Mutating an antibody Fv against fowlpox FPV093

The target is the probable FAD-linked sulfhydryl oxidase FPV093 from Fowlpox virus.

Target sequence: MDPRYWGSSFWIVIFIIITKFKHDIETCKRHLYNICKALPCAECKDHALQAIQKNNIMSSNDINYIYFFFISLYNNLVFNPERCIDIKKVKKLI

Starting Fv, numbered sequentially along each chain: VH: QVQLVQSGAEVKKPGASVKVSCKAFGYTFTNYGIHWVRQAPGQGLEWVGWINPNSGGTNYAQKFQGRVTMTRDTSISTAYMELSRLRSDDTAVYYCARAGGRRRLFGIWGQGTMVTVSS VL: DIQMTQSPSSVSASVGDRVTIACRASESIFDFLNWYQQRPGKAPQLLIYAADNLASGVPSRFSGSGSGTDFTLTINSLQPEDFATYYCQQTISFPLTFGGGTKLEIK

Modelled complex:
């Protein structure tokens, strides 16, 4: 499925998981990993899981590192730069 | 075959404007972003901005904000970049490049358009 | 804005040599880094994406590595067609920014 149809929903779900579970990082990481496994685009799924592995996300205990990673992953999945998350603004909120 | 073909070289005086075209072939024009990158003689690559050909939405590097306008005409699969109030340091080759929709990959580039600004 | 610093700015090498080019980002860009090759008088061409993935048709003598802030492009056993300028580019945030380039010249 084309990311243009589900990309914004992907970000919303990521943001909810991170804000809900920021004090239970192991549960947070598990949910984020599972959302990536469920992506409706096989190429997007493979890239997301590969990026998670390359950047040691599952072994990190730094919620801000995890947060910035998933913002960056989302921004690299969106077609429309108007829907990109401004990393500078979001960093200030966490 | 997928390609981007740009308009010909331009010579302009300081204070003028230039409009460079980038015509897309071999793919659905509205499905991929068009980025503009320039290169001054003997210098590196500099990102100017981006247009979404479907919505017409744009994002410009701060350095060019207020001087650059990116547009498109979907009926002829063509993107445009207009740069106003030209200065001698705007002398560069201007490239259009198609981003892959997901990784901001610049896998397809136009041939480049030389814009020379001299008095 | 994210600044990309390449080193060295130029390198002289012979056919058959191994060359390593470095790229450093001013803040973490994870693995969202591309490499481009530009031959004289030509448009840039995508070489590597997401730090270490070869673009279609790129020879296996090219490899990329790194994540976070420090990245490396390696060319094993240089060929005559590899003498070009190489650019890294971050894709994490706008404005998209490039390294200053590394010119690879024949010795």
């Amino acid at each position: 499925m084309d990311p243009r149809y589900w990309g914004s929903s992907f970000w919303i779900v990521i943001f909810i998981i991170i804000t809900k579970f920021k004090h239970d990082i192991e549960t947070c990481k598990r949910h984020l990993y599972n959302i990536c496994k469920a992506l409706p685009c096989a190429e997007c799924k493979d890239h997301a899981l590969q990026a998670i592995q390359k950047n040691n996300i599952m072994s990190s205990n730094d919620i801000n590192y995890i947060y910035f990673f998933f913002i960056s992953l989302y921004n690299n999945l969106v077609f429309n730069p108007e829907r990109c998350i401004d990393i500078k603004k979001v960093k200030k909120l966490i | 075959q997928v390609q981007l073909v740009q308009s010909g070289a331009e010579v302009k005086k300081p204070g003028a404007s230039v409009k460079v075209s980038c015509k897309a072939f071999g793919y659905t024009f509205t499905n991929y972003g068009i980025h503009w990158v320039r290169q001054a003689p003997g210098q590196g690559l500099e990102w100017v901005g981006w247009i979404n050909p479907n919505s017409g939405g744009t994002n410009y590097a701060q350095k060019f904000q207020g001087r650059v306008t990116m547009t498109r005409d979907t009926s002829i699969s063509t993107a445009y970049m207009e740069l106003s109030r030209l200065r001698s340091d705007d002398t560069a080759v201007y490239y259009c490049a198609r981003a892959g929709g997901r990784r901001r990959l610049f896998g397809i580039w136009g041939q480049g358009t030389m814009v020379t600004v001299s008095s | 804005d994210i600044q990309m610093t390449q080193s060295p700015s130029s390198v002289s090498a012979s056919v058959g040599d191994r060359v390593t080019i470095a790229c450093r980002a001013s803040e973490s860009i994870f693995d969202f880094l591309n490499w481009y090759q530009q031959r004289p008088g030509k448009a840039p061409q995508l070489l590597i994406y997401a730090a270490d993935n070869l673009a279609s048709g790129v020879p296996s003598r090219f490899s990329g590595s790194g994540s976070g802030t420090d990245f490396t492009l390696t060319i094993n056993s240089l060929q005559p067609e590899d003498f070009a300028t190489y650019y890294c580019q971050q894709t994490i945030s706008f404005p998209l920014t490039f390294g200053g380039g590394t010119k690879l010249e024949i010795k």

Every complex here is a computed model, and every binding outcome is a prediction drawn from those models, not a measurement.

Step 1 makes two VH mutations, N to I at position 31 and R to D at position 102. In the starting design, the first parent, VH N31 hydrogen-bonds to target R4, while VH R102 lies against target P3, E43 and C44 and forms a salt bridge with E43. With both in place, predicted binding probably falls, and the parent stays. VH I31 only grazes the target, and VH D102 meets target F79 but sits near E43. Charge repulsion is a plausible cost, though the lost hydrogen bond may also matter.

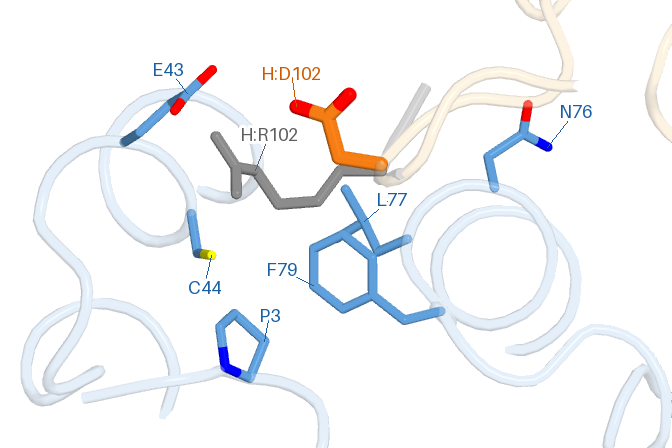
VH R to D at position 102, with the old side chain gray, the new one orange, and target residues including P3, E43, C44 and F79 blue. Only one of the repeated predictions is pictured each time, with dashes for its possible hydrogen bonds; only those that persist from model to model count as bonds in the text.

Step 2 combines N to K at VH position 54 with D to S at VL position 31. VH N54 has no stable contact, and VL D31 forms a salt bridge with target K54. In silico, affinity improves greatly, and this variant becomes the parent. VL S31 rests against target K54 and hydrogen-bonds to target N55 through both backbone and side chain, while neighboring VL F32 gains target A51 and F69. VH K54 only brings a like charge near target R4. The small serine may let its loop seat more closely, although this step does not separate the mutations.

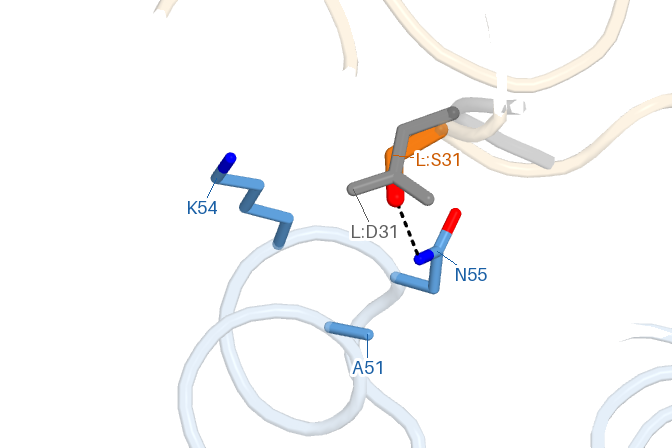
VL D to S at position 31, beside target A51, K54 and N55.

Step 3 changes VL S to D at position 31 and N to L at position 53. The serine touches target K54 and bonds to N55, and the asparagine hydrogen-bonds to target K54. Against the parent, the pair is predicted to lose heavily on binding, and it is dropped. VL D31 recovers its salt bridge but gives up the bonds to target N55, and VL L53 holds no contact. Read with step 2, this suggests that position 31 is better served by a small hydrogen-bonding residue than by a charge.

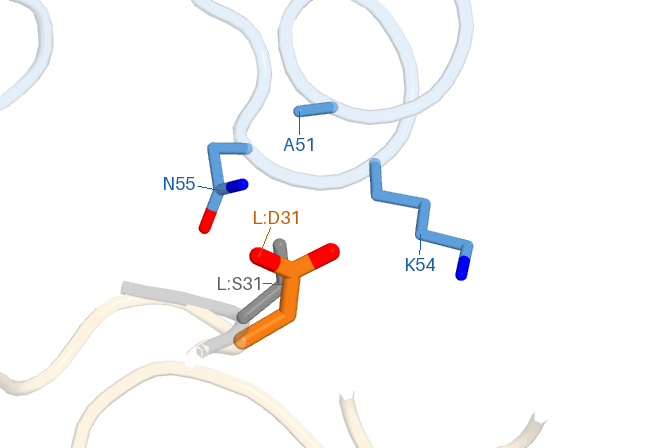
VL S to D at position 31, beside target A51, K54 and N55.

Step 4 is G to R at VH position 101, where the glycine makes no lasting contact. With arginine in place, modeled binding rises, and the mutation joins the parent. VH R101 forms a salt bridge with target D2, and VH R104 gains a main-chain hydrogen bond with target N76. The new pairing seems to outweigh the arginine's proximity to target R4.

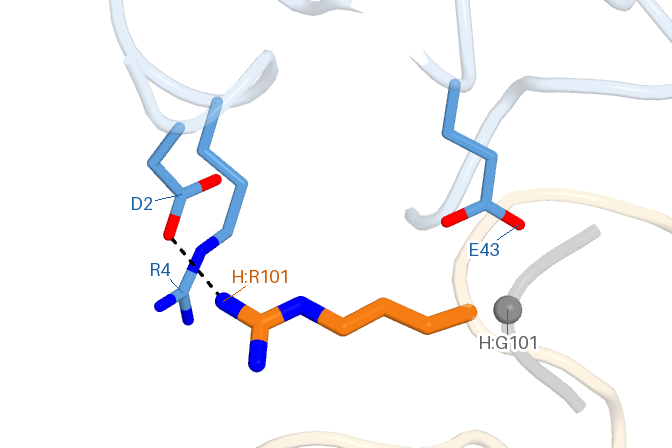
VH G to R at position 101, with target D2, R4 and E43.

Step 5 is F to Y at VL position 94, whose ring leans on target C84. Computed affinity is on par with the parent, which is retained. The tyrosine keeps the same contact, and its hydroxyl apparently finds no partner in this setting.

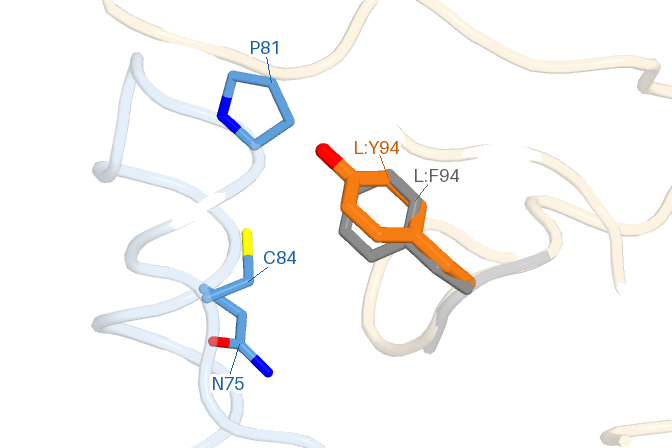
VL F to Y at position 94, with target N75, P81 and C84.

Step 6 is G to E at VH position 57, which just brushes target P81 and E82. The mutation likely ties with the parent on predicted binding and is not kept. VH E57 now contacts target E82, but placing acid beside acid may cancel the benefit.

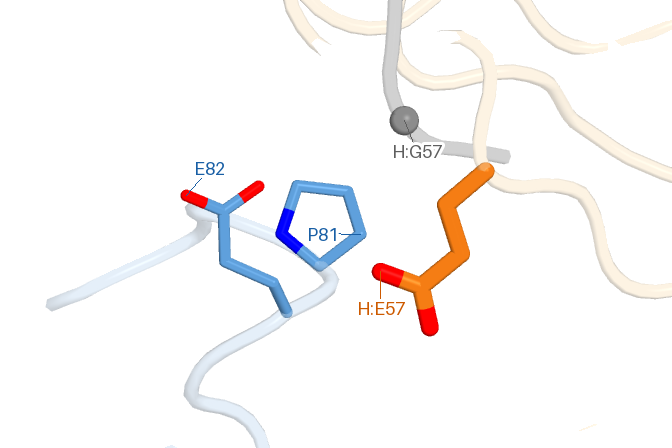
VH G to E at position 57, near target P81 and E82.

Step 7 is K to W at VH position 54, where the lysine scarcely reaches target R4. With tryptophan in place, predicted binding stays level, so the lysine remains. The indole lies against target R4, while VL N53 and T91 each lose a hydrogen bond. Position 54 of VH appears tolerant of quite different side chains.

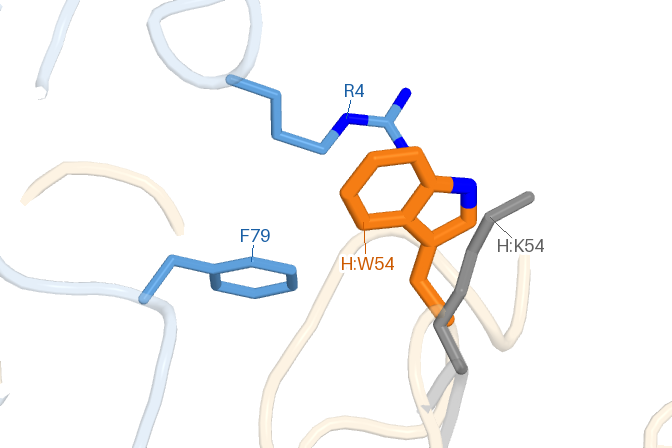
VH K to W at position 54, near target R4 and F79.

Step 8 is N to I at VL position 53, a hydrogen-bond partner of target K54. In silico, affinity matches the parent's, and nothing is carried forward. The isoleucine only skims target Q50 and K54, which suggests that the asparagine's bond contributes little.

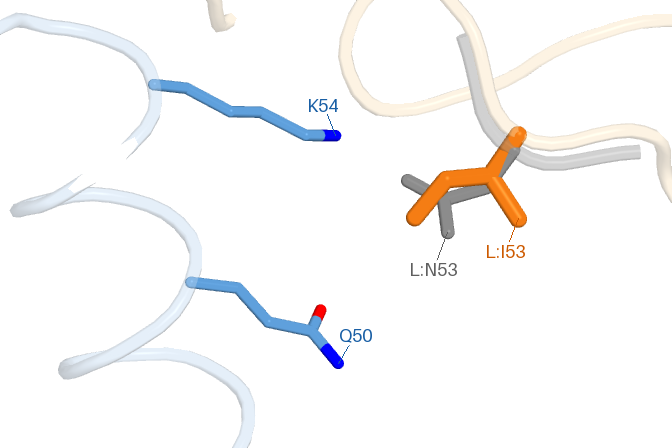
VL N to I at position 53, near target Q50 and K54.

Step 9 brings together S to R at VH position 55, R to G at VH position 104 and A to I at VL position 50. VH S55 has no regular partner. VH R104 lies against target N76 and hydrogen-bonds to the backbone of N75, N76 and V78, and the VL A50 backbone bonds to target K54. Against the parent, the set is expected to lose badly on binding, and it is discarded. VH G104 no longer holds the target, VH R55 approaches the like-charged target R83, and VL I50 trades its hydrogen bond for contact with target H47. Losing the arginine's network is a plausible cause, but any of the three could contribute.

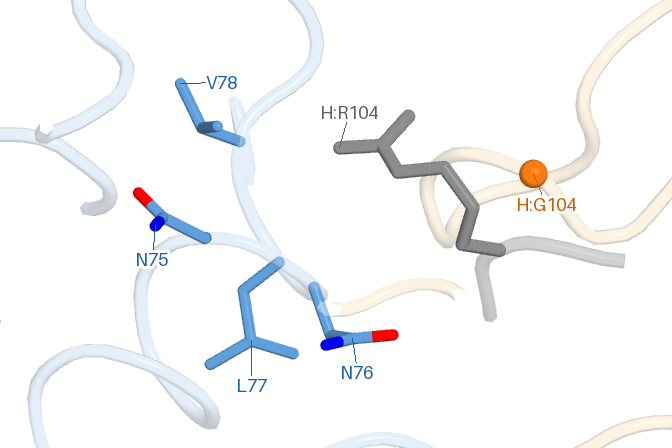
VH R to G at position 104, along target N75, N76, L77 and V78.

Step 10 makes R to L at VH position 103, T to H at VL position 91 and I to H at VL position 92. VH R103 touches and hydrogen-bonds to target H47, and VL T91 bonds to target N76. VL I92 sits against target S72 and I87, its backbone bonded to N75. With all three in place, modeled binding holds level, and the parent stands. VH L103 still touches target H47, VL H91 keeps the bonds to target N76, and VL H92 keeps its packing while bonding to target S72 in place of N75. The replacements seem to do much the same work as the originals.

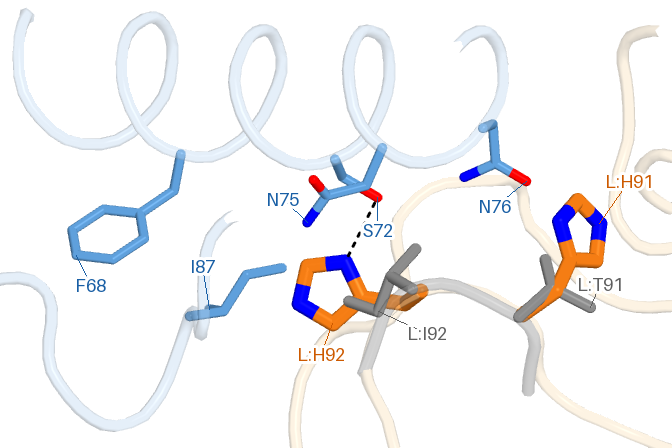
VL T to H at position 91 and I to H at position 92, with target S72, N75, N76 and I87.

Step 11 is I to Y at VL position 92, replacing the isoleucine that meets target S72, N75 and I87. Computed affinity is comparable to the parent's, and isoleucine stays. The tyrosine covers target S72 and I87 without the backbone bond to N75. There appears to be room for a ring but no reward for it.

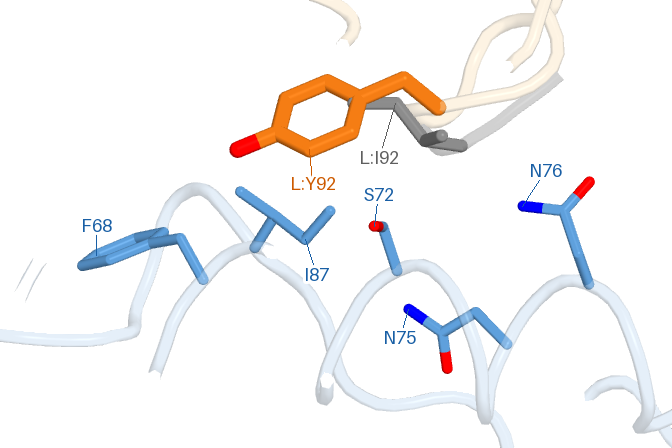
VL I to Y at position 92, with target F68, S72, N75 and I87.

Step 12 pairs VL N to D at position 53 with F to Y at position 94. The asparagine bonds to target K54, and the phenylalanine touches target C84. The pair likely ties with the parent on predicted binding and is set aside. VL D53 forms a salt bridge with target K54, and VL Y94 stays on target C84. Surface salt bridges often barely repay the cost of shedding water, which may apply here.

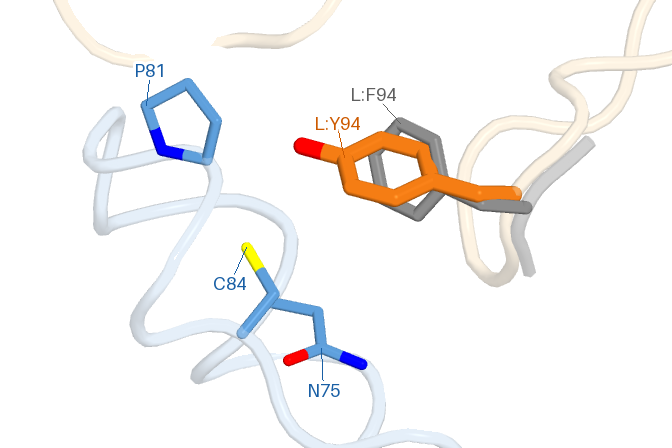
VL F to Y at position 94, beside target N75, P81 and C84.

Step 13 is T to L at VL position 91, which hydrogen-bonds to target N76 through backbone and side chain. With leucine in place, predicted binding is about unchanged, and the parent is kept. Only the backbone bond survives, so the hydroxyl looks dispensable.

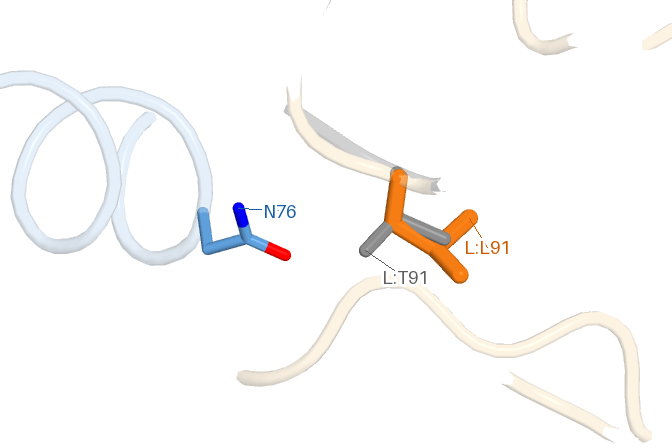
VL T to L at position 91, next to target N76.

Step 14 combines VL F to A at position 32 with I to Y at position 92. The phenylalanine nestles among target A51, F69, S72, L73 and N76, and the isoleucine meets target S72, N75 and I87. In silico, affinity declines sharply, and both mutations are dropped. VL A32 hardly reaches target S72 and N76, while VL Y92 packs as in step 11. Since that tyrosine was neutral alone, the loss most likely comes from stripping the ring from this largely nonpolar patch.

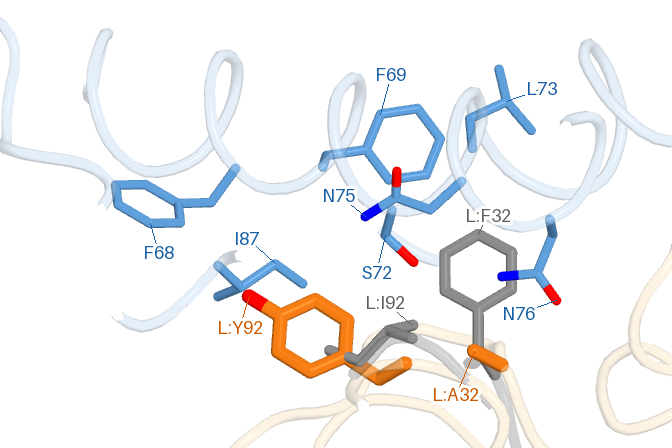
VL F to A at position 32 and I to Y at position 92, with target F69, S72, L73, N76 and I87.

Step 15 is F to L at VL position 30, whose ring lies among target N55, Y65, F68, F69 and S72. Against the parent, leucine is predicted to lose on binding by a wide margin, and phenylalanine stays. VL L30 keeps all those neighbors except target S72, so its contacts alone hardly explain the size of the drop. A flat ring probably fits this aromatic cluster more closely than a smaller, branched side chain.

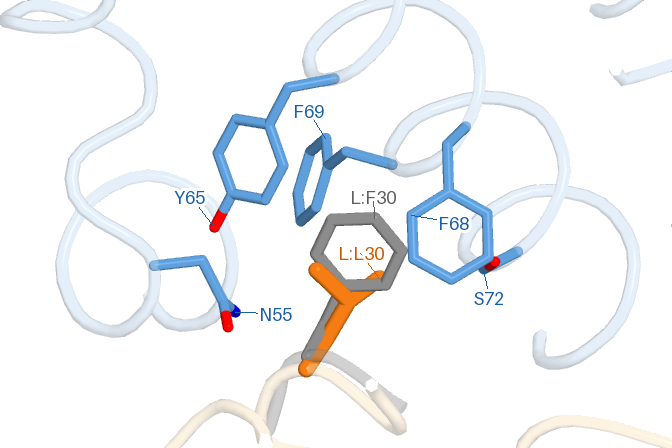
VL F to L at position 30, among target N55, Y65, F68, F69 and S72.

Step 16 makes R to H at VH position 102, N to D at VL position 53 and F to Y at VL position 94. VH R102 rests on target P3, C41 and E43, VL N53 bonds to target K54, and VL F94 touches target C84. With these in place, predicted binding rises, and all three are kept. VH H102 fits against target C41, E43 and C44, and its backbone bonds to target H47. VL D53 forms a salt bridge with target K54, VL Y94 now hydrogen-bonds to the backbone of target N75, and VH R103 shifts its hydrogen bond from target H47 to Q50. The VL pair only tied in step 12, so the histidine appears to make the difference, either by its own fit or together with them.

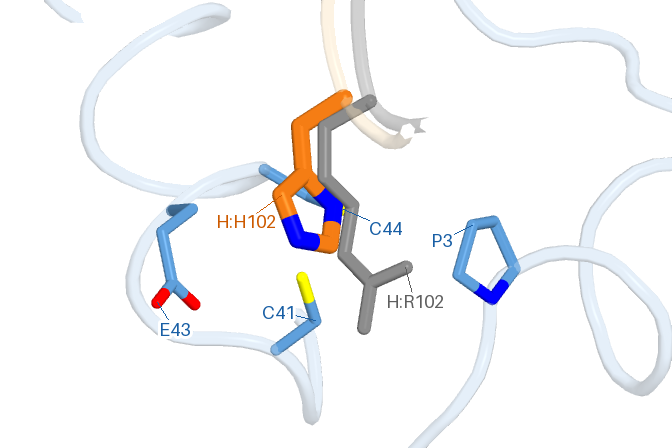
VH R to H at position 102, with target P3, C41, E43 and C44.

The step 16 variant is the best overall, with a confidently modeled interface and predicted binding far better than the start's. It carries VH K54, R101 and H102 and VL S31, D53 and Y94.

Final Fv: VH: QVQLVQSGAEVKKPGASVKVSCKAFGYTFTNYGIHWVRQAPGQGLEWVGWINPKSGGTNYAQKFQGRVTMTRDTSISTAYMELSRLRSDDTAVYYCARAGRHRRLFGIWGQGTMVTVSS VL: DIQMTQSPSSVSASVGDRVTIACRASESIFSFLNWYQQRPGKAPQLLIYAADDLASGVPSRFSGSGSGTDFTLTINSLQPEDFATYYCQQTISYPLTFGGGTKLEIK

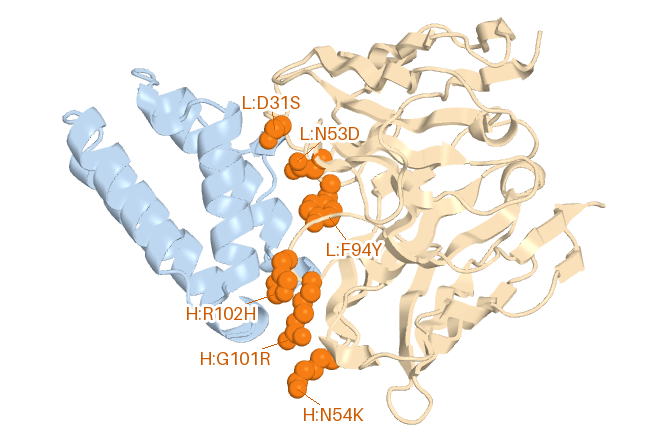
The whole final complex, with the target pale blue, the binder pale orange and the side chains that differ from the start as orange spheres.

Against this target, the predictions favor phenylalanines at VL positions 30 and 32, covering the helical surface around target Y65, F68, F69 and L73. Between them they prefer serine at VL position 31, hydrogen-bonded to target N55. In VH, they favor arginine at position 101 to reach target D2 and, at least alongside VL D53 and Y94, histidine at position 102 against target C41, E43 and C44. VH R104, which bonds along the target backbone, is worth keeping, although it was never changed alone. VH positions 54, 57 and 103 and VL positions 53, 91, 92 and 94 appear more forgiving.

The predictions argue most clearly against shrinking VL F30 or F32 and against aspartate at VL position 31, despite its salt bridge. More tentatively, they disfavor an acid at VH position 102, next to target E43.